The starting design is a nanobody that rests its CDR2 and CDR3 loops against a mostly helical patch of its target, a putative PIN family toxin component of a toxin-antitoxin system from the Microgenomates group.

Starting nanobody: DVQLVESGGGLVQPGGSLRLSCAASGFISSDDSMGWFRQAPGKEREFIGAILWSGGITFYAISEKGRFTISRDNSKNTLYLQMNSLRPEDTAVYYCAKRGGFLTLKAENYDYWGQGTLVTVSS

Target: MPSLKIFLDASVVLAGLASSTGGSRKILAAARDNKIKLLTTPFIIQEVVNHLQKLDIEPSQLETLLSRKTIHLMANPHEKIIEKFSKTSSDPNDAHVLAGASLSGAIALISLDKKHLLTPKVRKTLKPMLVKSPQRILEVGQKVKLTSTSAKC

This is the structural model for those sequences.
Amino acid sequence: MPSLKIFLDASVVLAGLASSTGGSRKILAAARDNKIKLLTTPFIIQEVVNHLQKLDIEPSQLETLLSRKTIHLMANPHEKIIEKFSKTSSDPNDAHVLAGASLSGAIALISLDKKHLLTPKVRKTLKPMLVKSPQRILEVGQKVKLTSTSAKC
Amino acid sequence: DVQLVESGGGLVQPGGSLRLSCAASGFISSDDSMGWFRQAPGKEREFIGAILWSGGITFYAISEKGRFTISRDNSKNTLYLQMNSLRPEDTAVYYCAKRGGFLTLKAENYDYWGQGTLVTVSS
């Protein structure tokens, strides 16, 4: 069966690099184990790199995540697509994230950004895509596994 | 094996601009990084910035303070360094380097080096 696709923002990558535990780390581990397919864009990785100095993290630590085994880089969205989301999003600076997620074919966008991404407006904009924290997606996955064992799809 | 050849160095007045090129002979993988370093006389080699070859993701040393821009041209296998608002303290030999892997600021992580090109900024 094809792996479920999940689009991630910079906050999830940063949290997964900064901590040996937590929802973001568990999501990265699931991807390493081929249980899910993680997608992001070069724009988002650039945000991660810009912030790594604040976390005292050498940028080459991303190497193992960006191998073909853990996080897959898709193409950046075109400016016209980004512009479309800047007109409908709550924060124009996040338009490229929404555009990337919408083009990814992912079932979910995961983020830790409660202020700008984990909001009713973003959830409405990206419907039917889920917009959840890493921990909330893990909880949904556990419920789906239990339900899928029963549901015979 | 890859050979790297820098060009475009020379004498420039303070406040001027200069564009350095680094031509690579051989294959550059989409997973490779290329970087720019410089070394002034009597000083340690200093990181300027790096770029991931496939995605154009860049990382710059804080010391350059936005004056320098790294770019690449896949069709010509060439790395560029655009330097603006040059100052006498930018006088150095400028090196390009390549590694098989993600961006790093550490010179010891780069596998291949060019011979360098001299930039002199003098009033």

All structures and outcomes here come from computation, and none is measured. Numbering runs sequentially along each chain, without an antibody scheme.

In CDR2, I57 lies against target P42, I45 and Q46, T58 hydrogen-bonds to target Q46, and F59 covers target V49 and P59. In CDR3, F102 nestles among target residues including V49, L62 and L66, while L103 meets target V49 and S60. Binder R99 forms a salt bridge with target E63, and binder T104 a hydrogen bond with target E58. Each candidate makes one mutation in the incumbent, the best binder so far.

What does G55A do in CDR2, where the glycine only grazes target P42? The candidate is predicted to bind better and becomes the incumbent. Alanine sits against P42, and its methyl group probably adds a little nonpolar contact with the proline ring.

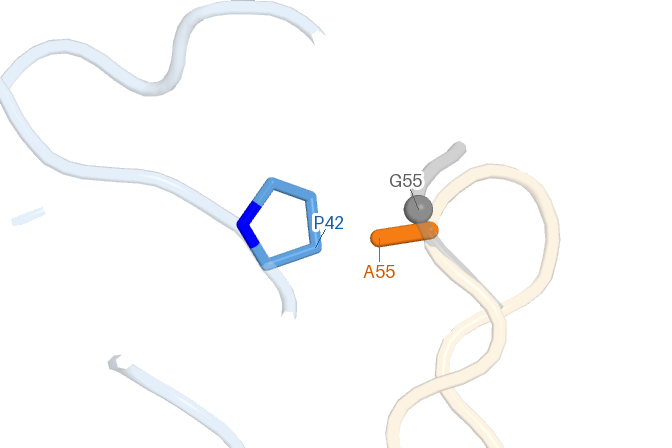
G55A beside target P42, with the old side chain gray, the new one orange and target residues blue. Here and below, any dashes link polar atoms that lie close in one sampled model; the text follows the consensus of the predictions, so the two can differ.

L103 in CDR3 touches target V49 and P59 and shares a backbone hydrogen bond with target S60. How does L103E fare? Computed binding goes down sharply. The pose shifts, the glutamate merely brushes target E63, and binder R99 loses its salt bridge, among other rearrangements. A negative charge likely suits neither the nonpolar patch nor its acidic neighbors.

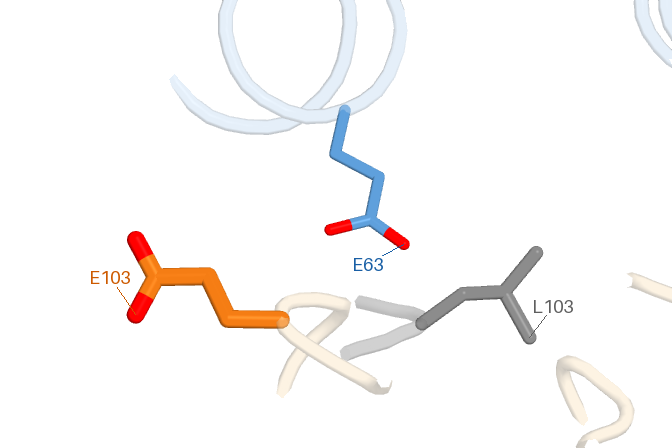
L103E near target E63, with the old binder laid onto the new pose.

What follows from I57L, given that the CDR2 isoleucine contacts target P42, I45, Q46 and V49? The mutation is predicted to impair binding. Leucine keeps the other partners but misses V49. Since the two side chains are isomers, shape appears to matter here.

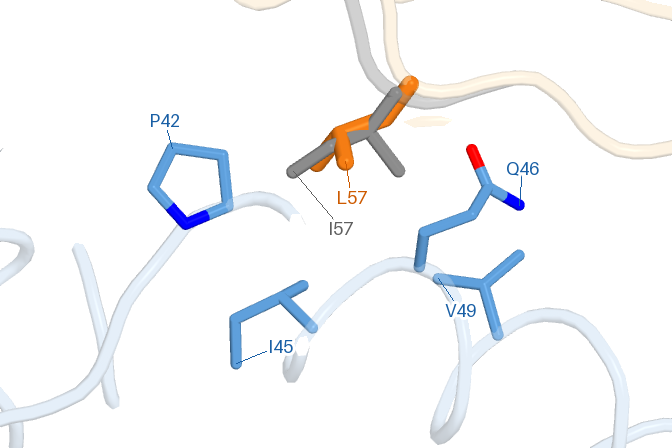
I57L with target P42, I45, Q46 and V49.

L105 in CDR3 leans on target E58. Does L105H change anything? Computed binding stays about level. Histidine hydrogen-bonds to E58 through both side chain and backbone, but binder L103 loses its bond to target S60, so gain and loss may cancel. The incumbent stays.

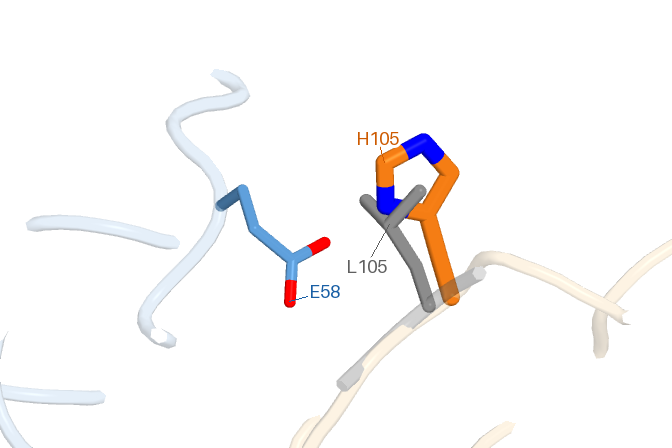
L105H beside target E58.

How does G101R turn out, at a CDR3 glycine that scarcely reaches target E63? The predicted effect is neutral, and glycine is retained. Arginine lies along E63 and forms a salt bridge with it, a gain perhaps offset by binder L103 leaving target V49.

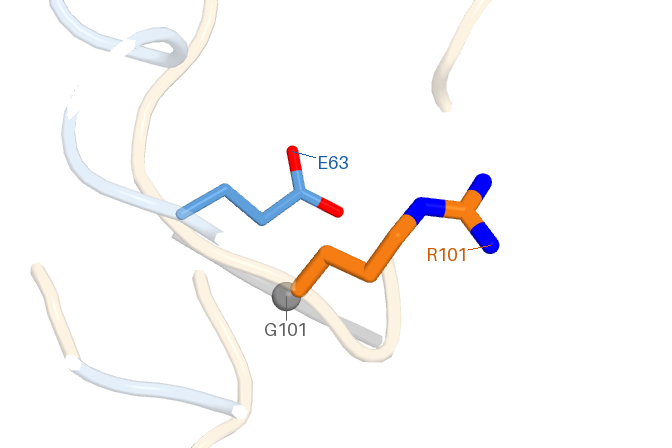
G101R beside target E63.

T58 in CDR2 hydrogen-bonds to target Q46 through backbone and side chain alike. What about T58W? The candidate is predicted to bind about as well and is not adopted. Tryptophan keeps the backbone bond and trades the other for packing against Q46, while binder I57 loses target V49. The backbone bond may be the one that counts.

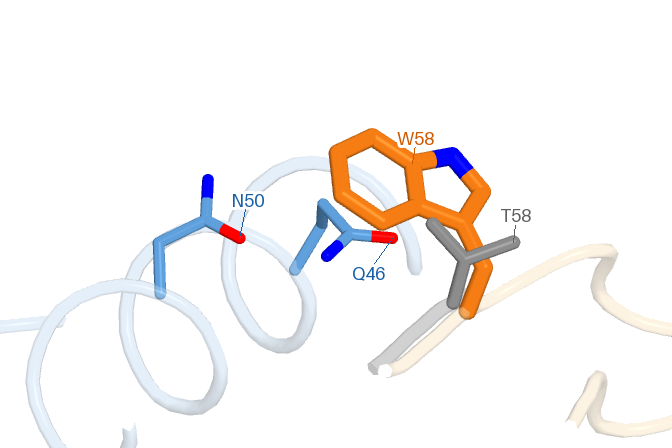
T58W with target Q46 and N50.

What happens when G101H replaces the glycine that skims target E63? The predicted effect is strongly negative. No reliable pose emerges, so contacts cannot explain it. Because arginine is tolerated, the trouble may be a bulky ring close to the backbone rather than the loss of glycine.

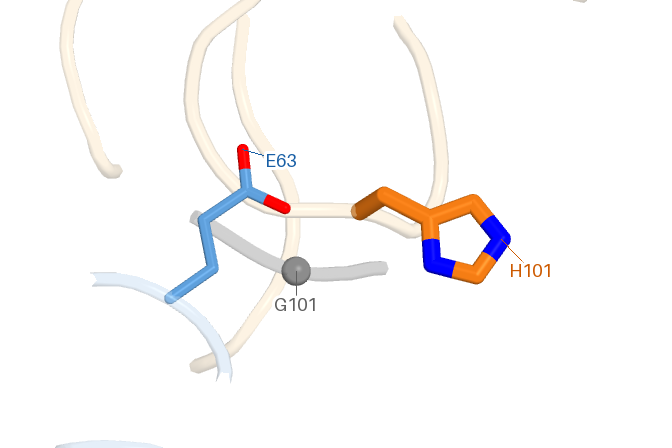
G101H with target E63.

F102 in CDR3 sits among target V49, P59, L62, E63 and L66. What does the added hydroxyl of F102Y do? This candidate is predicted to bind worse. Tyrosine loses V49 and P59, as does binder L103, and binder I57 also parts from V49. Accommodating a polar group probably displaces the ring and loosens the hydrophobic cluster.

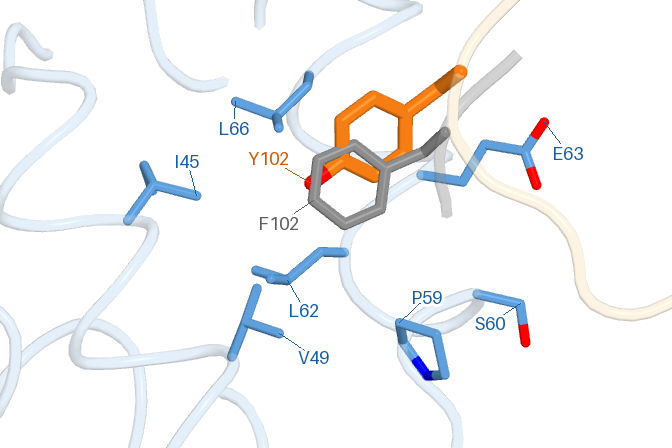
F102Y among target I45, V49, P59, S60, L62, E63 and L66.

T104 in CDR3 hydrogen-bonds to target E58. How does T104R compare? Computed binding goes down. Arginine pairs with target E63 instead, and binder L103 loses its hold on target V49, P59 and S60. The salt bridge seems not to repay that disruption.

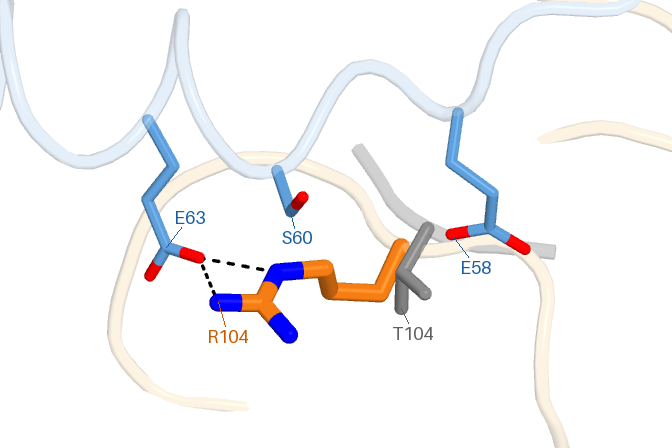
T104R with target E58, S60 and E63.

What comes of I57T, where isoleucine spans target P42, I45, Q46 and V49? It is predicted to impair binding severely, and the binder cannot be placed with confidence. Threonine branches like isoleucine but is smaller and polar, which suggests that this site needs nonpolar surface.

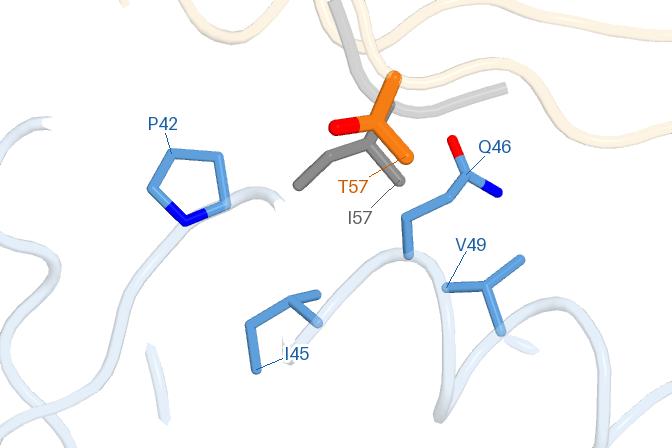
I57T laid onto the earlier design's pose, with target P42, I45, Q46 and V49.

G100 in CDR3 makes only glancing contact with target E63. Where does G100P lead? The predicted effect is positive, and it joins G55A in the incumbent. Proline hardly touches E63 either, so contacts do not explain the gain. Its ring may stiffen the loop in a useful shape.

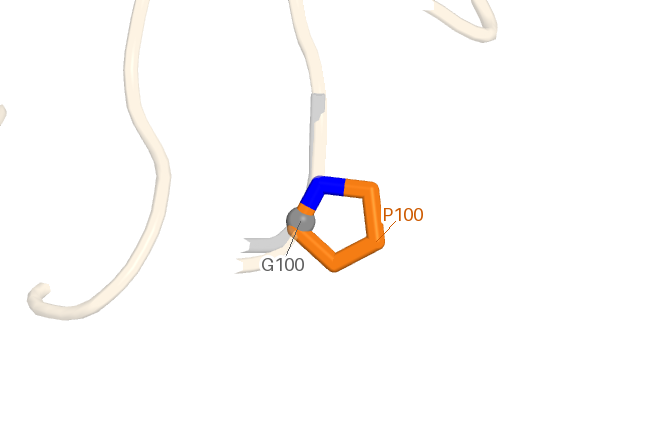
G100P, with no target residue close enough to be drawn.

In this incumbent, the backbone of L105 hydrogen-bonds to target E58. What is the effect of L105K? It is predicted to improve binding and is carried forward. Lysine keeps that bond, rests against E58, and reaches target D56 with a salt bridge and a hydrogen bond to its backbone. Binder K106 also settles against E58. A long, positive side chain likely complements this acidic loop, reaching a partner that histidine does not.

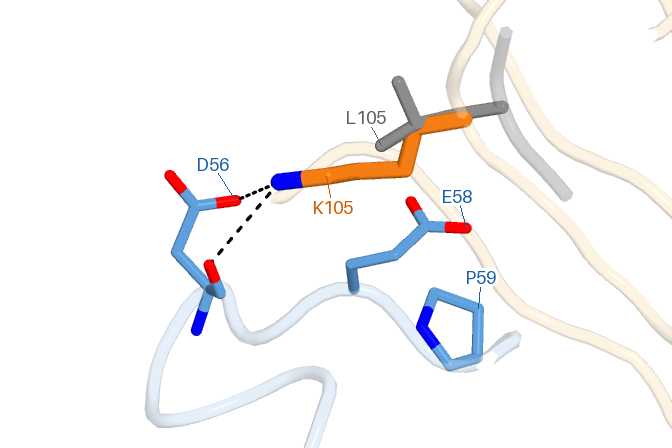
L105K with target D56, E58 and P59.

How does I57Y fare in place of the isoleucine lying across target P42, I45, Q46 and V49? The candidate is predicted to bind far worse. Tyrosine hydrogen-bonds to the backbone of P42 but misses V49, while binder A55 loses P42 and binder T58 its backbone bond to Q46. The large ring probably pries CDR2 away.

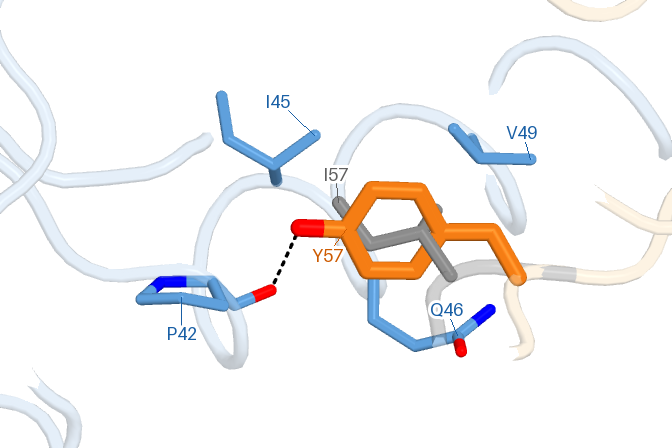
I57Y with target P42, I45, Q46 and V49.

What does L103Y do, where leucine touches target V49 and P59 and bonds to the backbone of target S60? Computed binding falls steeply. Tyrosine retains only P59, binder F102 loses V49, and binder K106 loses target E58. Taken with L103E, this suggests a need for a nonpolar side chain of moderate size.

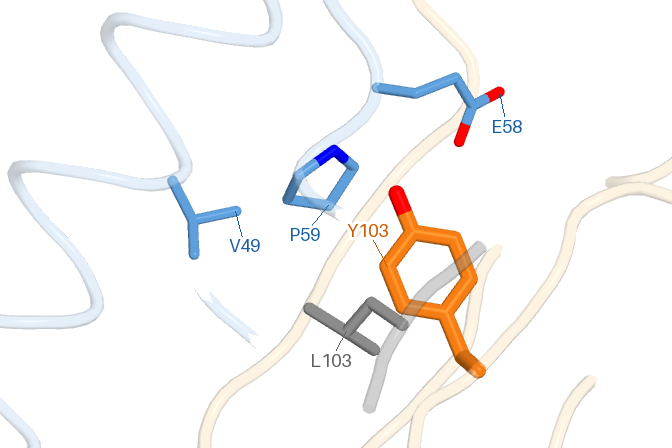
L103Y with target V49, E58 and P59.

With binder P100 and K105 in place, T104 still hydrogen-bonds to target E58. How does T104R behave in this setting? The predicted effect is strongly negative. Arginine again turns to target E63, binder L103 loses target V49 and S60, and binder K106 leaves E58. In both backgrounds, the long side chain seems to unseat its neighbors.

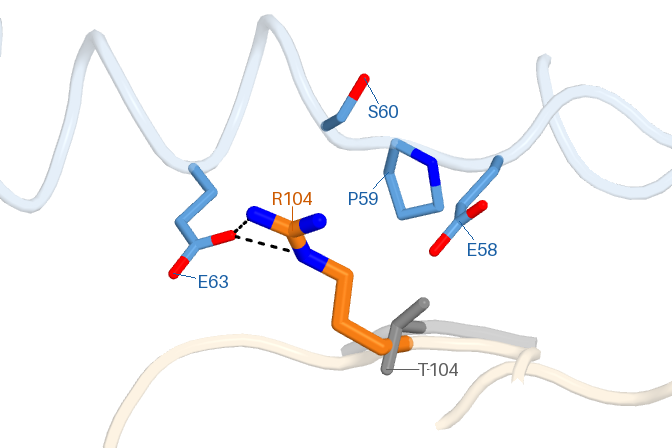
T104R with target E58, P59, S60 and E63.

Binder T58 now holds target Q46 through its backbone alone. Does T58E matter? Computed binding is essentially unchanged, and the incumbent stands. Glutamate preserves the bond, as tryptophan does, which supports the idea that this side chain contributes little.

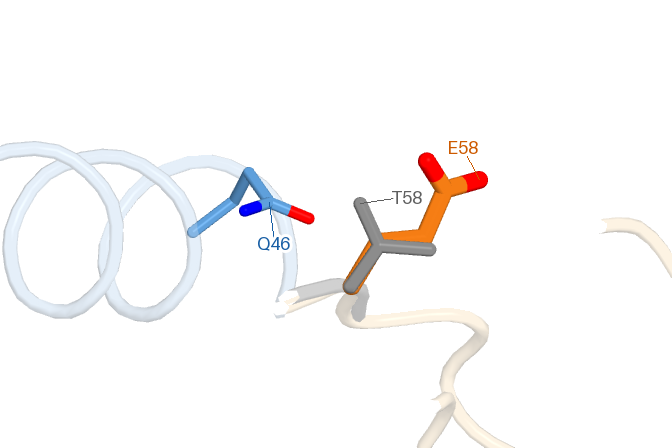
T58E beside target Q46.

The best design overall is G55A+G100P+L105K. It is predicted to bind far better than the start, with a confidently modelled interface.

Its sequence: DVQLVESGGGLVQPGGSLRLSCAASGFISSDDSMGWFRQAPGKEREFIGAILWSAGITFYAISEKGRFTISRDNSKNTLYLQMNSLRPEDTAVYYCAKRPGFLTKKAENYDYWGQGTLVTVSS

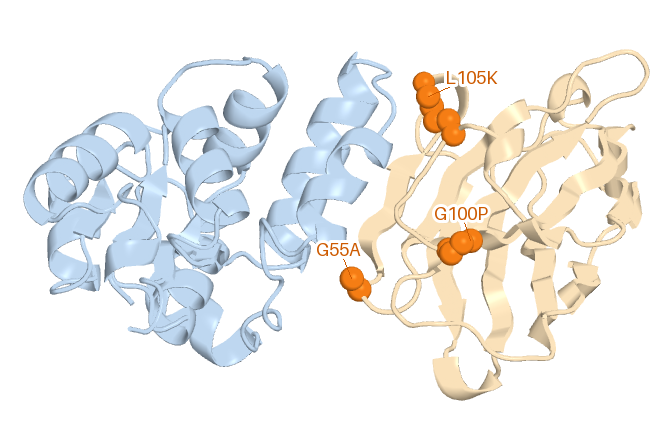
The whole complex, with the target pale blue, the binder pale orange and the side chains of G55A+G100P+L105K as orange spheres.

Against this target, the predictions favor a closely fitted hydrophobic cluster around target V49, supplied by binder I57, F59, F102 and L103. Isoleucine at 57, phenylalanine at 102 and leucine at 103 outperform every replacement tried. Around them, the predictions prefer a small alanine at 55 against target P42, proline at 100 within CDR3, and lysine at 105 facing target D56 and E58. The short, polar binder T104 also engages target E58, while binder R99, never varied, pairs with target E63.

Backbone hydrogen bonds from binder positions 58, 60 and 103 to target Q46, Q53 and S60 complete the interface, and position 58 tolerates very different side chains. The predictions disfavor reshaping or adding polarity to the hydrophobic cluster, as well as histidine at 101 and arginine at 104. A new salt bridge or hydrogen bond brings no computed gain in these candidates when it costs the cluster its contacts.